# A minibinder against the C-terminal domain of ribosomal protein L7/L12

The binder covered a largely helical surface of a Hymenobacter ribosomal protein L7/L12 C-terminal domain-containing protein: a hydrophobic patch beside a histidine, with charged residues at either end. All structures and outcomes described here were predicted computationally, and none was measured.

Target: MKKLTFHSWETCKSQERFILLLCHLGGLRVARARVLIQHVLAQQPQTLELPDKVAAELRAQAEAIGIACAYE

Starting binder, 76 residues: MEEIFRRLEEALEEVSRARSLEELERLYEEQFRLYRFIMRLIRAGELSEEDIERIARALTQVVERIDETEDRLLAQ

The predicted pose of the binder on its target:
Amino acid sequence: MKKLTFHSWETCKSQERFILLLCHLGGLRVARARVLIQHVLAQQPQTLELPDKVAAELRAQAEAIGIACAYE
Amino acid sequence: MEEIFRRLEEALEEVSRARSLEELERLYEEQFRLYRFIMRLIRAGELSEEDIERIARALTQVVERIDETEDRLLAQ
């Protein structure tokens, strides 16, 4: 298991892409993903605990859309 | 591209009329396969940013409907 923390979102054009990453890779329901995204947009870091391979894939795809994240 | 949106419209209807959690799980698995297919197209550079945004909104709508339908079925 890895703790993946989302720190900030540089100007990204699509919240829906982040929602989909959180739901399909992170296992969140859409409502929870929307709340998480609002915190990240408000520069309040959010952490998910995920299996190692899932965390690596989610991190890579989140960074590709401008989301700053790191392992804790 | 039109085929992706046709499939998403069909998925939305199928999810809305699902009558069991087993049917909904099967529909979610189909949606996950479609999501992975779309990710391959994005990695291959075959979709414009405009198309990606439209698809992402449509995919999100389906997933949100799945969440809503699950809640409805559990409340029965």
């Amino acid at each position: 298991m890895k703790k993946l923390t989302f720190h900030s979102w540089e100007t990204c054009k699509s919240q829906e892409r982040f929602i989909l990453l959180l739901c399909h890779l992170g296992g969140l329901r859409v409502a929870r993903a929307r709340v998480l995204i609002q915190h990240v947009l408000a520069q309040q870091p959010q952490t998910l605990e995920l299996p190692d391979k899932v965390a690596a894939e989610l991190r890579a795809q989140a960074e590709a859309i401008g989301i700053a994240c790191a392992y804790e | 591209m039109e085929e992706i949106f046709r499939r998403l419209e069909e998925a939305l209807e199928e999810v809305s009329r699902a009558r069991s959690l087993e049917e909904l799980e099967r529909l979610y698995e189909e949606q996950f396969r479609l999501y992975r297919f779309i990710m391959r197209l994005i990695r291959a550079g075959e979709l414009s940013e405009e198309d990606i945004e439209r698809i992402a909104r449509a995919l999100t709508q389906v997933v949100e409907r799945i969440d809503e339908t699950e809640d409805r079925l559990l409340a029965q």

Binder helix 3 ran from the target's Ser14, Glu16 and Arg17, across Ile19, Leu20, Cys23 and Val30, to Arg29 and Arg34. Helix 2 gathered its Tyr28, Phe32 and Tyr35 around target His24. Each round made substitutions in the parent sequence, the best binder so far, and was compared with it.

## The central patch and its margins

Round 1 introduced p.Glu53Gln/p.Thr60Ser/p.Val63Asp, and the modelled interface deteriorated sharply. Binder Gln53 lost the hydrogen bond to target Ser14, and Ser60 only grazed target Ile19. Binder Asp63 exchanged valine's packing against target Cys23 and Val30 for a hydrogen bond to His24. A carboxylate on this nonpolar patch was probably costly, though it was not tested alone.

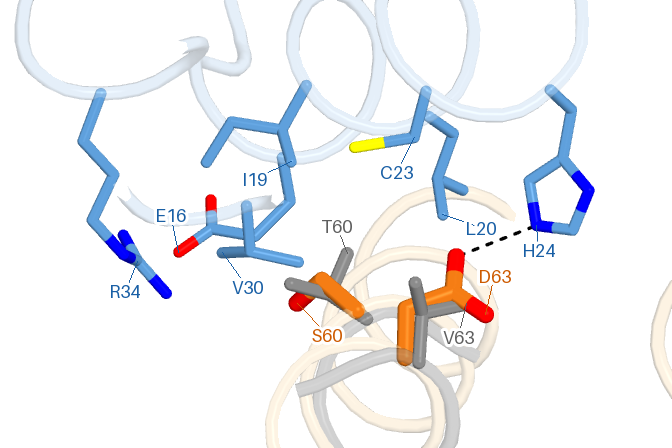
The p.Val63Asp/p.Thr60Ser sites near target Ile19, Cys23, His24 and Val30, with old side chains gray, new ones orange and target residues blue. Dashes in these pictures mark polar contacts in a single prediction; some don't hold up in repeat predictions, and the text doesn't count them.

In round 2, p.Tyr35Phe/p.Arg57Lys was predicted to stabilize the complex. Where tyrosine had rested on target His24, binder Phe35 also reached Leu20 and Leu21, while binder Lys57 added a salt bridge to the existing contact with target Glu16. Shedding a hydroxyl may have suited the leucines, but either change could have contributed. Both entered the parent sequence.

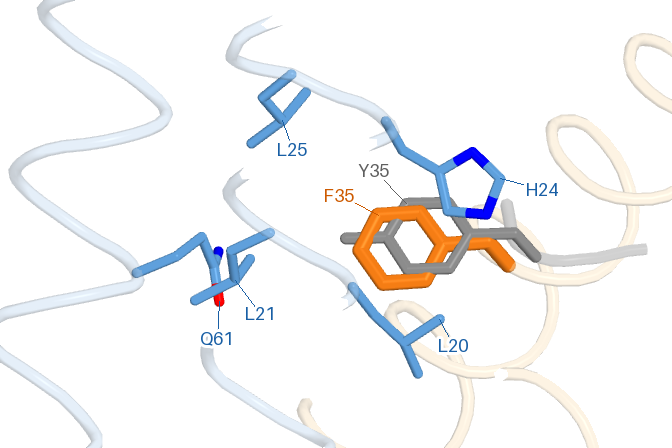
The p.Tyr35Phe substitution beside target Leu20, Leu21 and His24.

For p.Glu49Tyr/p.Ala56Tyr/p.Glu70Trp, in round 3, the predicted effect was negative. Binder Tyr56 lay against target Arg17 and Leu20 instead of Glu16, and binder Tyr49 remained peripheral. Binder Trp70 gave up the salt bridge to target Arg29, a plausible part of the cost. The parent sequence was retained.

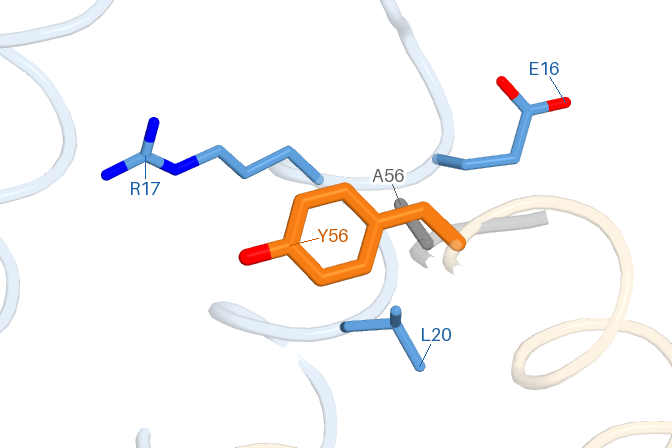
The p.Ala56Tyr substitution with target Glu16, Arg17 and Leu20.

With p.Arg36Tyr/p.Met39Tyr/p.Asp71Tyr in round 4, the modelled interaction got much weaker. The binder lost salt bridges from Arg36 to target Glu57 and from Asp71 to target Arg29, and its Tyr28 let go of target Cys23 and His24. New hydrogen bonds, from binder Tyr36 to the target's His24 backbone and from Tyr39 to target Glu57, apparently did not compensate.

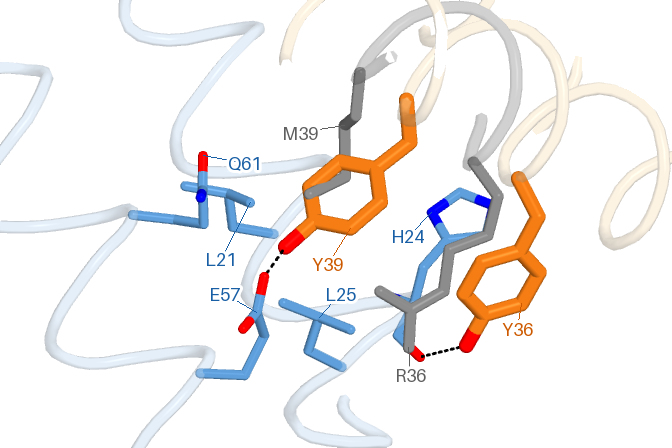
The p.Met39Tyr/p.Arg36Tyr sites facing target His24, Glu57 and Gln61.

Round 5 made p.Thr60Met alone, which was expected to hurt considerably. Methionine kept threonine's contacts with target Glu16 and Ile19 and added Leu20, yet binder Tyr28 lost target His24 and binder Phe35 lost target Leu21. A long side chain here may have propped the binder up, loosening the neighbouring helix.

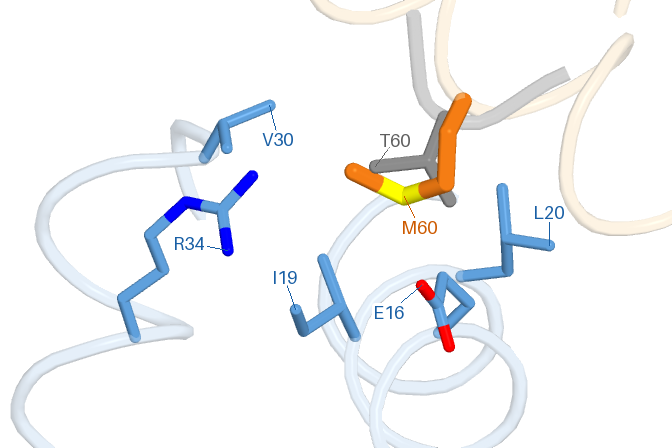
The p.Thr60Met substitution among target Glu16, Ile19 and Leu20.

Round 6, p.Tyr28Trp/p.Ile42Thr/p.Thr60Gln, was predicted to destabilize the complex severely. Binder Tyr28 had engaged target Cys23 and His24, Thr60 had sat against target Glu16 and Ile19, and Ile42 had skimmed target Arg17. The variant could not be placed reliably, so its contacts offered no explanation.

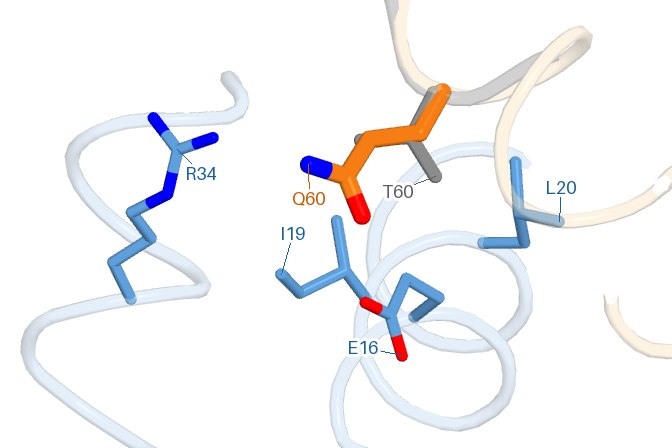
The p.Thr60Gln site with target Glu16, Ile19 and Leu20.

## Along helix 3

In round 7, p.Ala56Phe left the modelled interaction about as strong as before. The ring traded alanine's contact with target Glu16 for Arg17 and Leu20, while binder Ile52 lost target Arg17 and binder Met39 lost target Gln61. Gains and losses may have cancelled, and the parent sequence kept alanine.

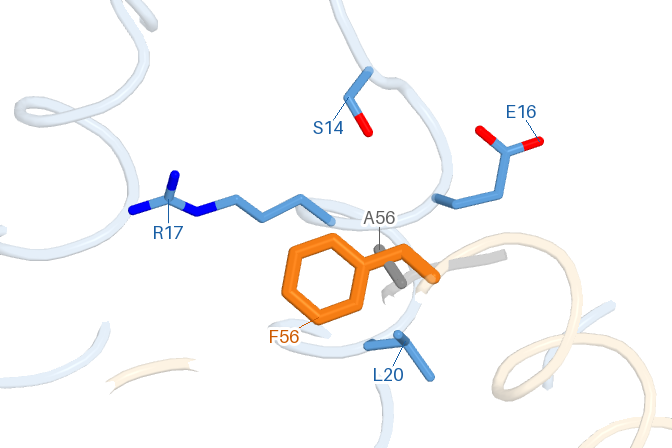
The p.Ala56Phe substitution near target Glu16, Arg17 and Leu20.

The charge reversal p.Glu64Arg, in round 8, had a negative predicted effect. Binder Glu64 had leaned on target Val30 and formed a salt bridge with Arg34. Arginine did neither and put a positive charge near target Arg34, suggesting that an attraction had become a repulsion.

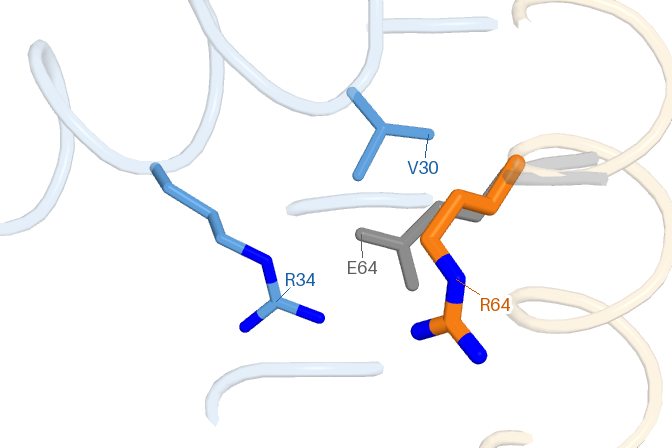
The p.Glu64Arg substitution opposite target Val30 and Arg34.

## Around target Leu20 and Arg17

Round 9 brought p.Phe35Ile/p.Glu49Trp, and the modelled interface deteriorated markedly. Binder Ile35 still met target His24 but no longer Leu20 or Leu21, and binder Tyr28 lost its hold on target Cys23 and His24. Binder Trp49 found no lasting partner. The shorter, branched isoleucine probably could not span the surface that the ring had covered.

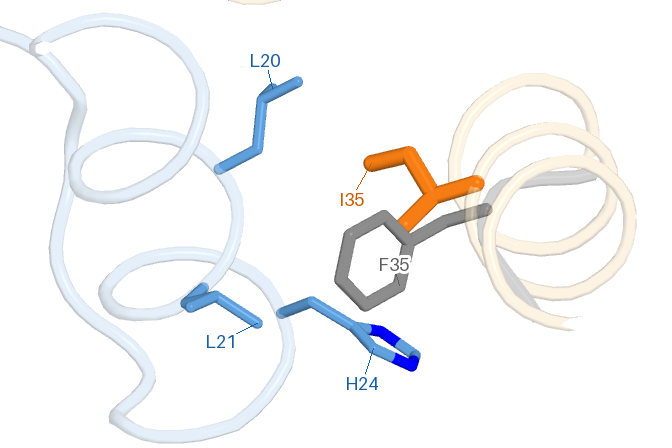
The p.Phe35Ile substitution with target Leu20, Leu21 and His24.

Round 10's p.Phe35Leu/p.Lys57Asn/p.Thr60Ile was expected to hurt. Binder Leu35 kept target Leu20 and His24 but missed Leu21, whereas binder Ile60 gained target Leu20. Salt bridges disappeared between binder position 57 and target Glu16, and between binder Asp67 and target Arg29. The cost could not be assigned to any one substitution.

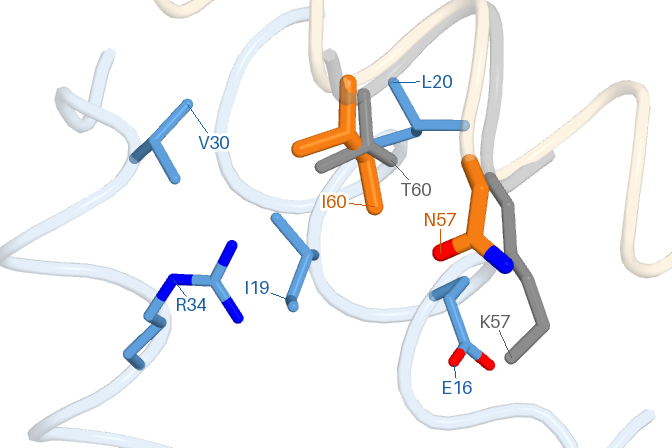
The p.Thr60Ile/p.Lys57Asn sites beside target Glu16, Ile19 and Leu20.

With p.Ala56Glu in round 11, the modelled interaction got stronger. Alanine had simply touched target Glu16; glutamate lay along target Arg17 and Leu20, formed a salt bridge with Arg17 and hydrogen-bonded to Ser14. Since phenylalanine had made similar packing without benefit, the polar interactions were the likely gain, outweighing losses such as binder Tyr28's hydrogen bond to target His24. Glu56 joined the parent sequence.

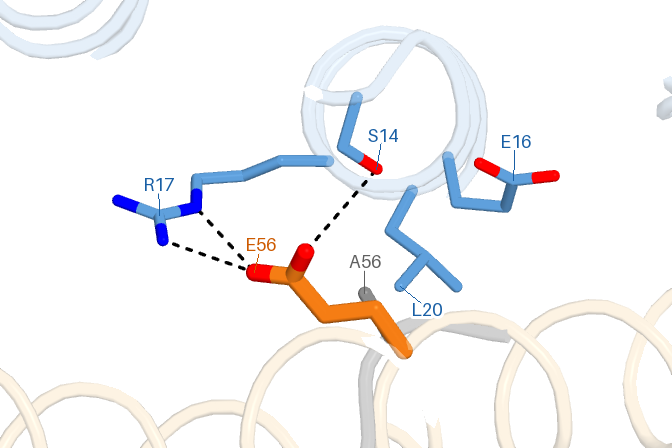
The p.Ala56Glu substitution among target Ser14, Arg17 and Leu20.

## Around target Cys23 and His24

In round 12, the predicted effect of p.Phe35Ile/p.Arg36Phe/p.Lys57Arg was strongly negative. Binder Ile35 made no persistent contact, Phe36 lacked arginine's salt bridge to target Glu57, and binder Tyr28 came away from target Cys23 and His24. Binder Arg57 touched target Glu16 as lysine had, so the damage seemed to lie mainly along helix 2.

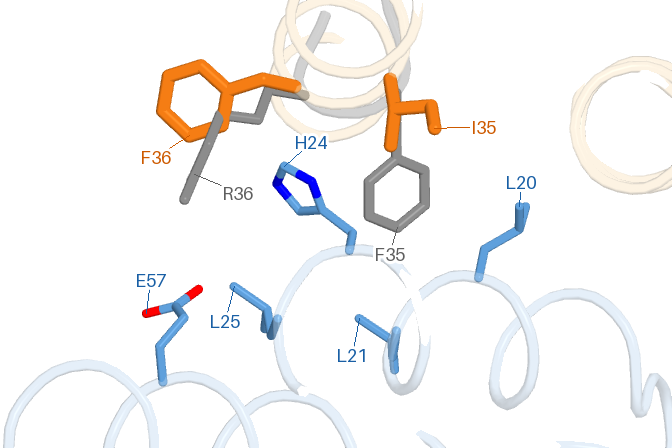
The p.Phe35Ile/p.Arg36Phe sites near target Leu20, Leu21, His24 and Glu57.

Round 13 paired p.Val63Leu/p.Asp67Thr, and the modelled interaction became far weaker. Binder Leu63 kept target Cys23 but shifted from Val30 to Leu20 and His24. Binder Asp67 had made backbone-mediated hydrogen bonds with target Arg29 and Val30, whereas threonine merely brushed Arg29. Both changes thus loosened contact around target Val30, and either may have mattered.

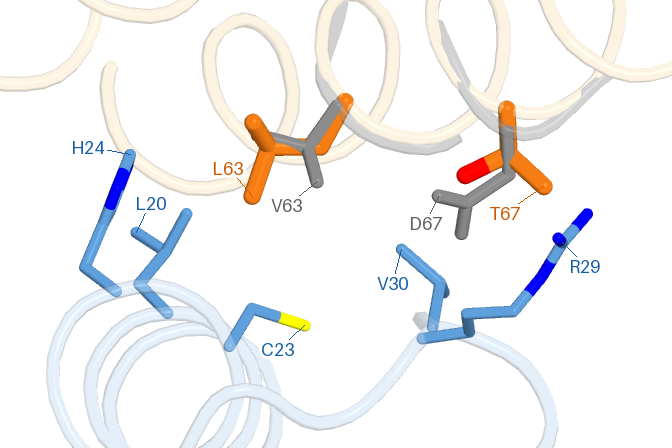
The p.Val63Leu/p.Asp67Thr sites with target Cys23, His24, Arg29 and Val30.

Round 14, p.Tyr28Gly/p.Glu49Phe, was expected neither to help nor to hurt, and was not carried forward. Glycine removed the packing against target His24 and the hydrogen bond to the Cys23 backbone, while binder position 49 stayed out of steady contact. Binder Tyr28 therefore looked dispensable, and its detachment in earlier rounds may have been a symptom of wider movement.

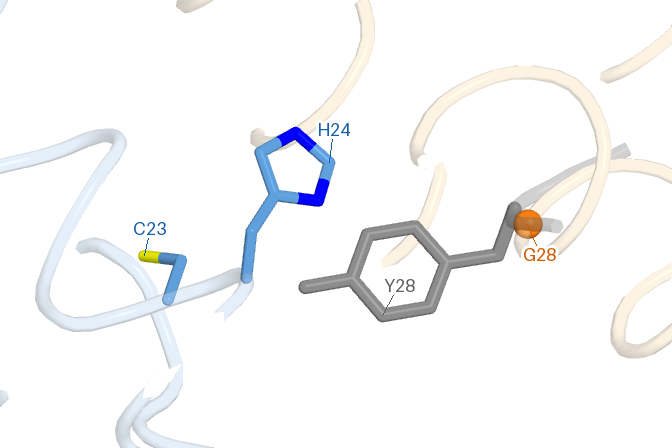
The p.Tyr28Gly substitution beside target Cys23 and His24.

## From target Arg17 to the Arg29 loop

Round 15's p.Glu56Ala/p.Gln61Arg was predicted to destabilize the complex. Binder Ala56 returned to target Glu16, giving up Ser14, Arg17 and Leu20. Binder position 61 had no stable target contact as either glutamine or arginine, so the loss of glutamate was the likelier cause, consistent with round 11.

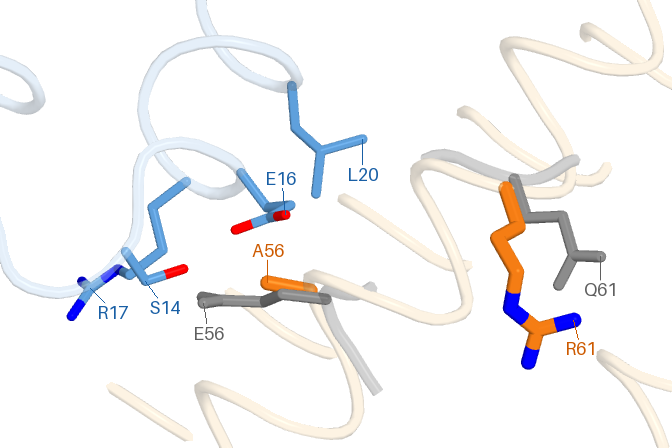
The p.Glu56Ala/p.Gln61Arg sites with target Ser14, Glu16, Arg17 and Leu20.

Under p.Phe35Gln/p.Val63Thr/p.Glu70Asp, in round 16, the modelled interface deteriorated greatly. Binder Gln35 and Thr63 both hydrogen-bonded to target His24, and binder Asp70 preserved the salt bridge to target Arg29. However, binder positions 35, 32 and 60 lost target Leu21, Leu25 and Ile19, respectively. The new polar contacts were probably poor payment for that hydrophobic packing.

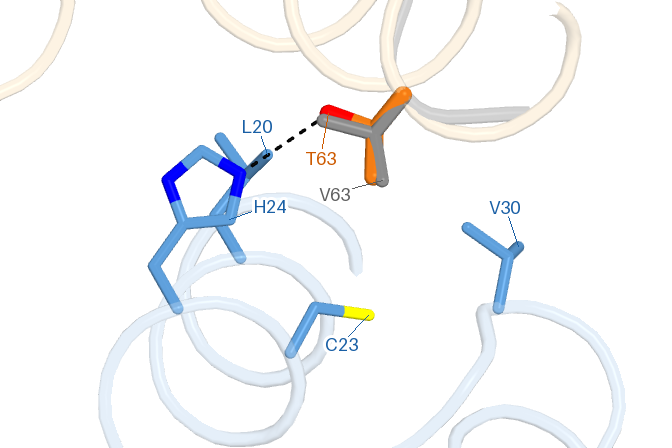
The p.Val63Thr substitution among target Cys23, His24 and Val30.

In round 17, p.Glu56Arg/p.Val63Gly/p.Glu70Lys was expected to hurt badly. No trustworthy bound arrangement emerged, leaving only the old contacts to reason from. Positive charges replaced the binder's partners for target Arg17 and Arg29, and glycine removed the side chain covering target Cys23 and Val30. Any of these could have contributed.

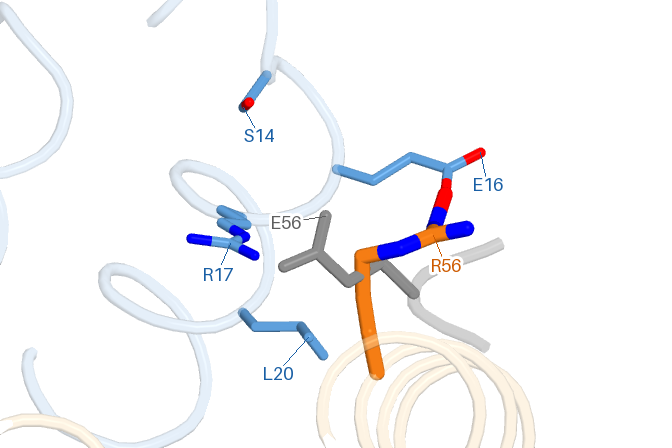
The p.Glu56Arg site with target Ser14, Arg17 and Leu20.

Round 18 introduced p.Met39Leu/p.Thr60Val/p.Asp67Glu, and the modelled interface improved. Binder Val60, similar in shape to threonine but nonpolar, touched target Glu16, Leu20 and Val30 as well as Ile19. The longer binder Glu67 kept aspartate's hydrogen bonds, adding a salt bridge to target Arg29 and packing against Val30. Binder Leu39 met target Arg17 as methionine had, now joined by binder Phe35 and Ile42. All three substitutions entered the parent sequence, their separate contributions unresolved.

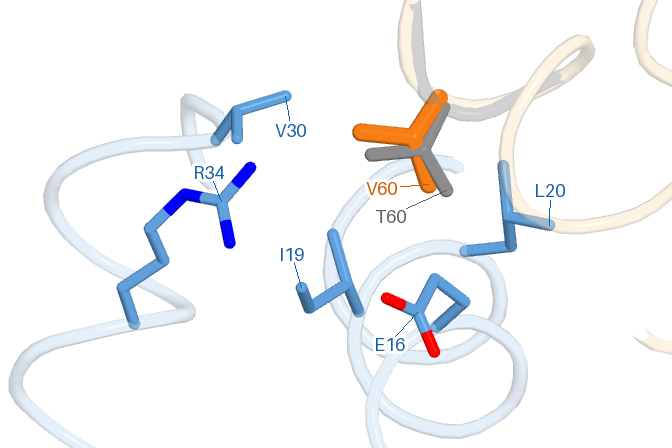
The p.Thr60Val substitution among target Glu16, Ile19, Leu20 and Val30.

With p.Glu67Pro in round 19, the modelled interaction got weaker. Proline still touched target Arg29 but lost the salt bridge and the hydrogen bonds to Arg29 and Val30. The missing carboxylate probably explained this, although proline may also have strained helix 3. The parent sequence kept Glu67.

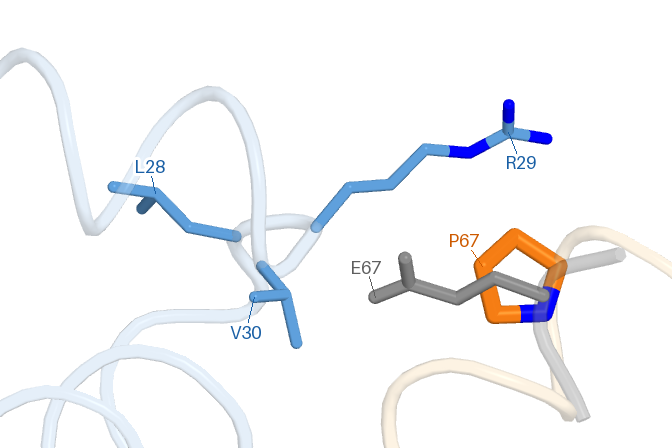
The p.Glu67Pro substitution beside target Leu28, Arg29 and Val30.

## The whole interface

The best design came from round 18 and carried p.Tyr35Phe/p.Met39Leu/p.Ala56Glu/p.Arg57Lys/p.Thr60Val/p.Asp67Glu. Its interface was modelled with confidence and was predicted to be much improved over the start.

Final binder: MEEIFRRLEEALEEVSRARSLEELERLYEEQFRLFRFILRLIRAGELSEEDIERIEKALVQVVERIEETEDRLLAQ

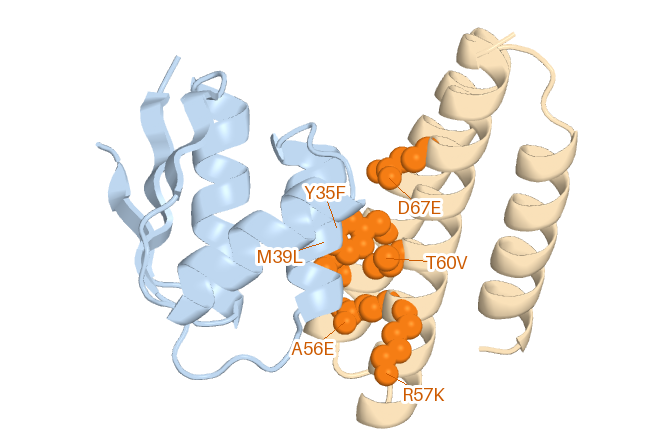
The final complex, with the target pale blue, the binder pale orange and side chains that differ from the start as orange spheres.

The predictions favored a closely fitted nonpolar centre. At binder position 35, phenylalanine covered target Leu20, Leu21 and His24, which no other residue tried there did in full. The best design had compact valines at 60 and 63 over the target's Ile19 and Val30 region, with binder Leu59 against target Leu20. Most of this evidence came from combined substitutions.

Around that centre, the predictions favored acidic binder side chains facing the target's arginines: Glu56 for Arg17, Glu64 for Arg34, and Glu67 for Arg29 and the adjoining backbone. Single substitutions supported each of these. Binder Glu70 and Asp71 also paired with target Arg29, and binder Arg36 with target Glu57, though none was tested alone. Binder positions 28 and 49 appeared to contribute little.

The predictions argued against a long side chain at binder position 60, proline at 67 and positive charges facing the target's arginines, and, less directly, against polar replacements at 35 and 63, even those that gained a hydrogen bond to target His24.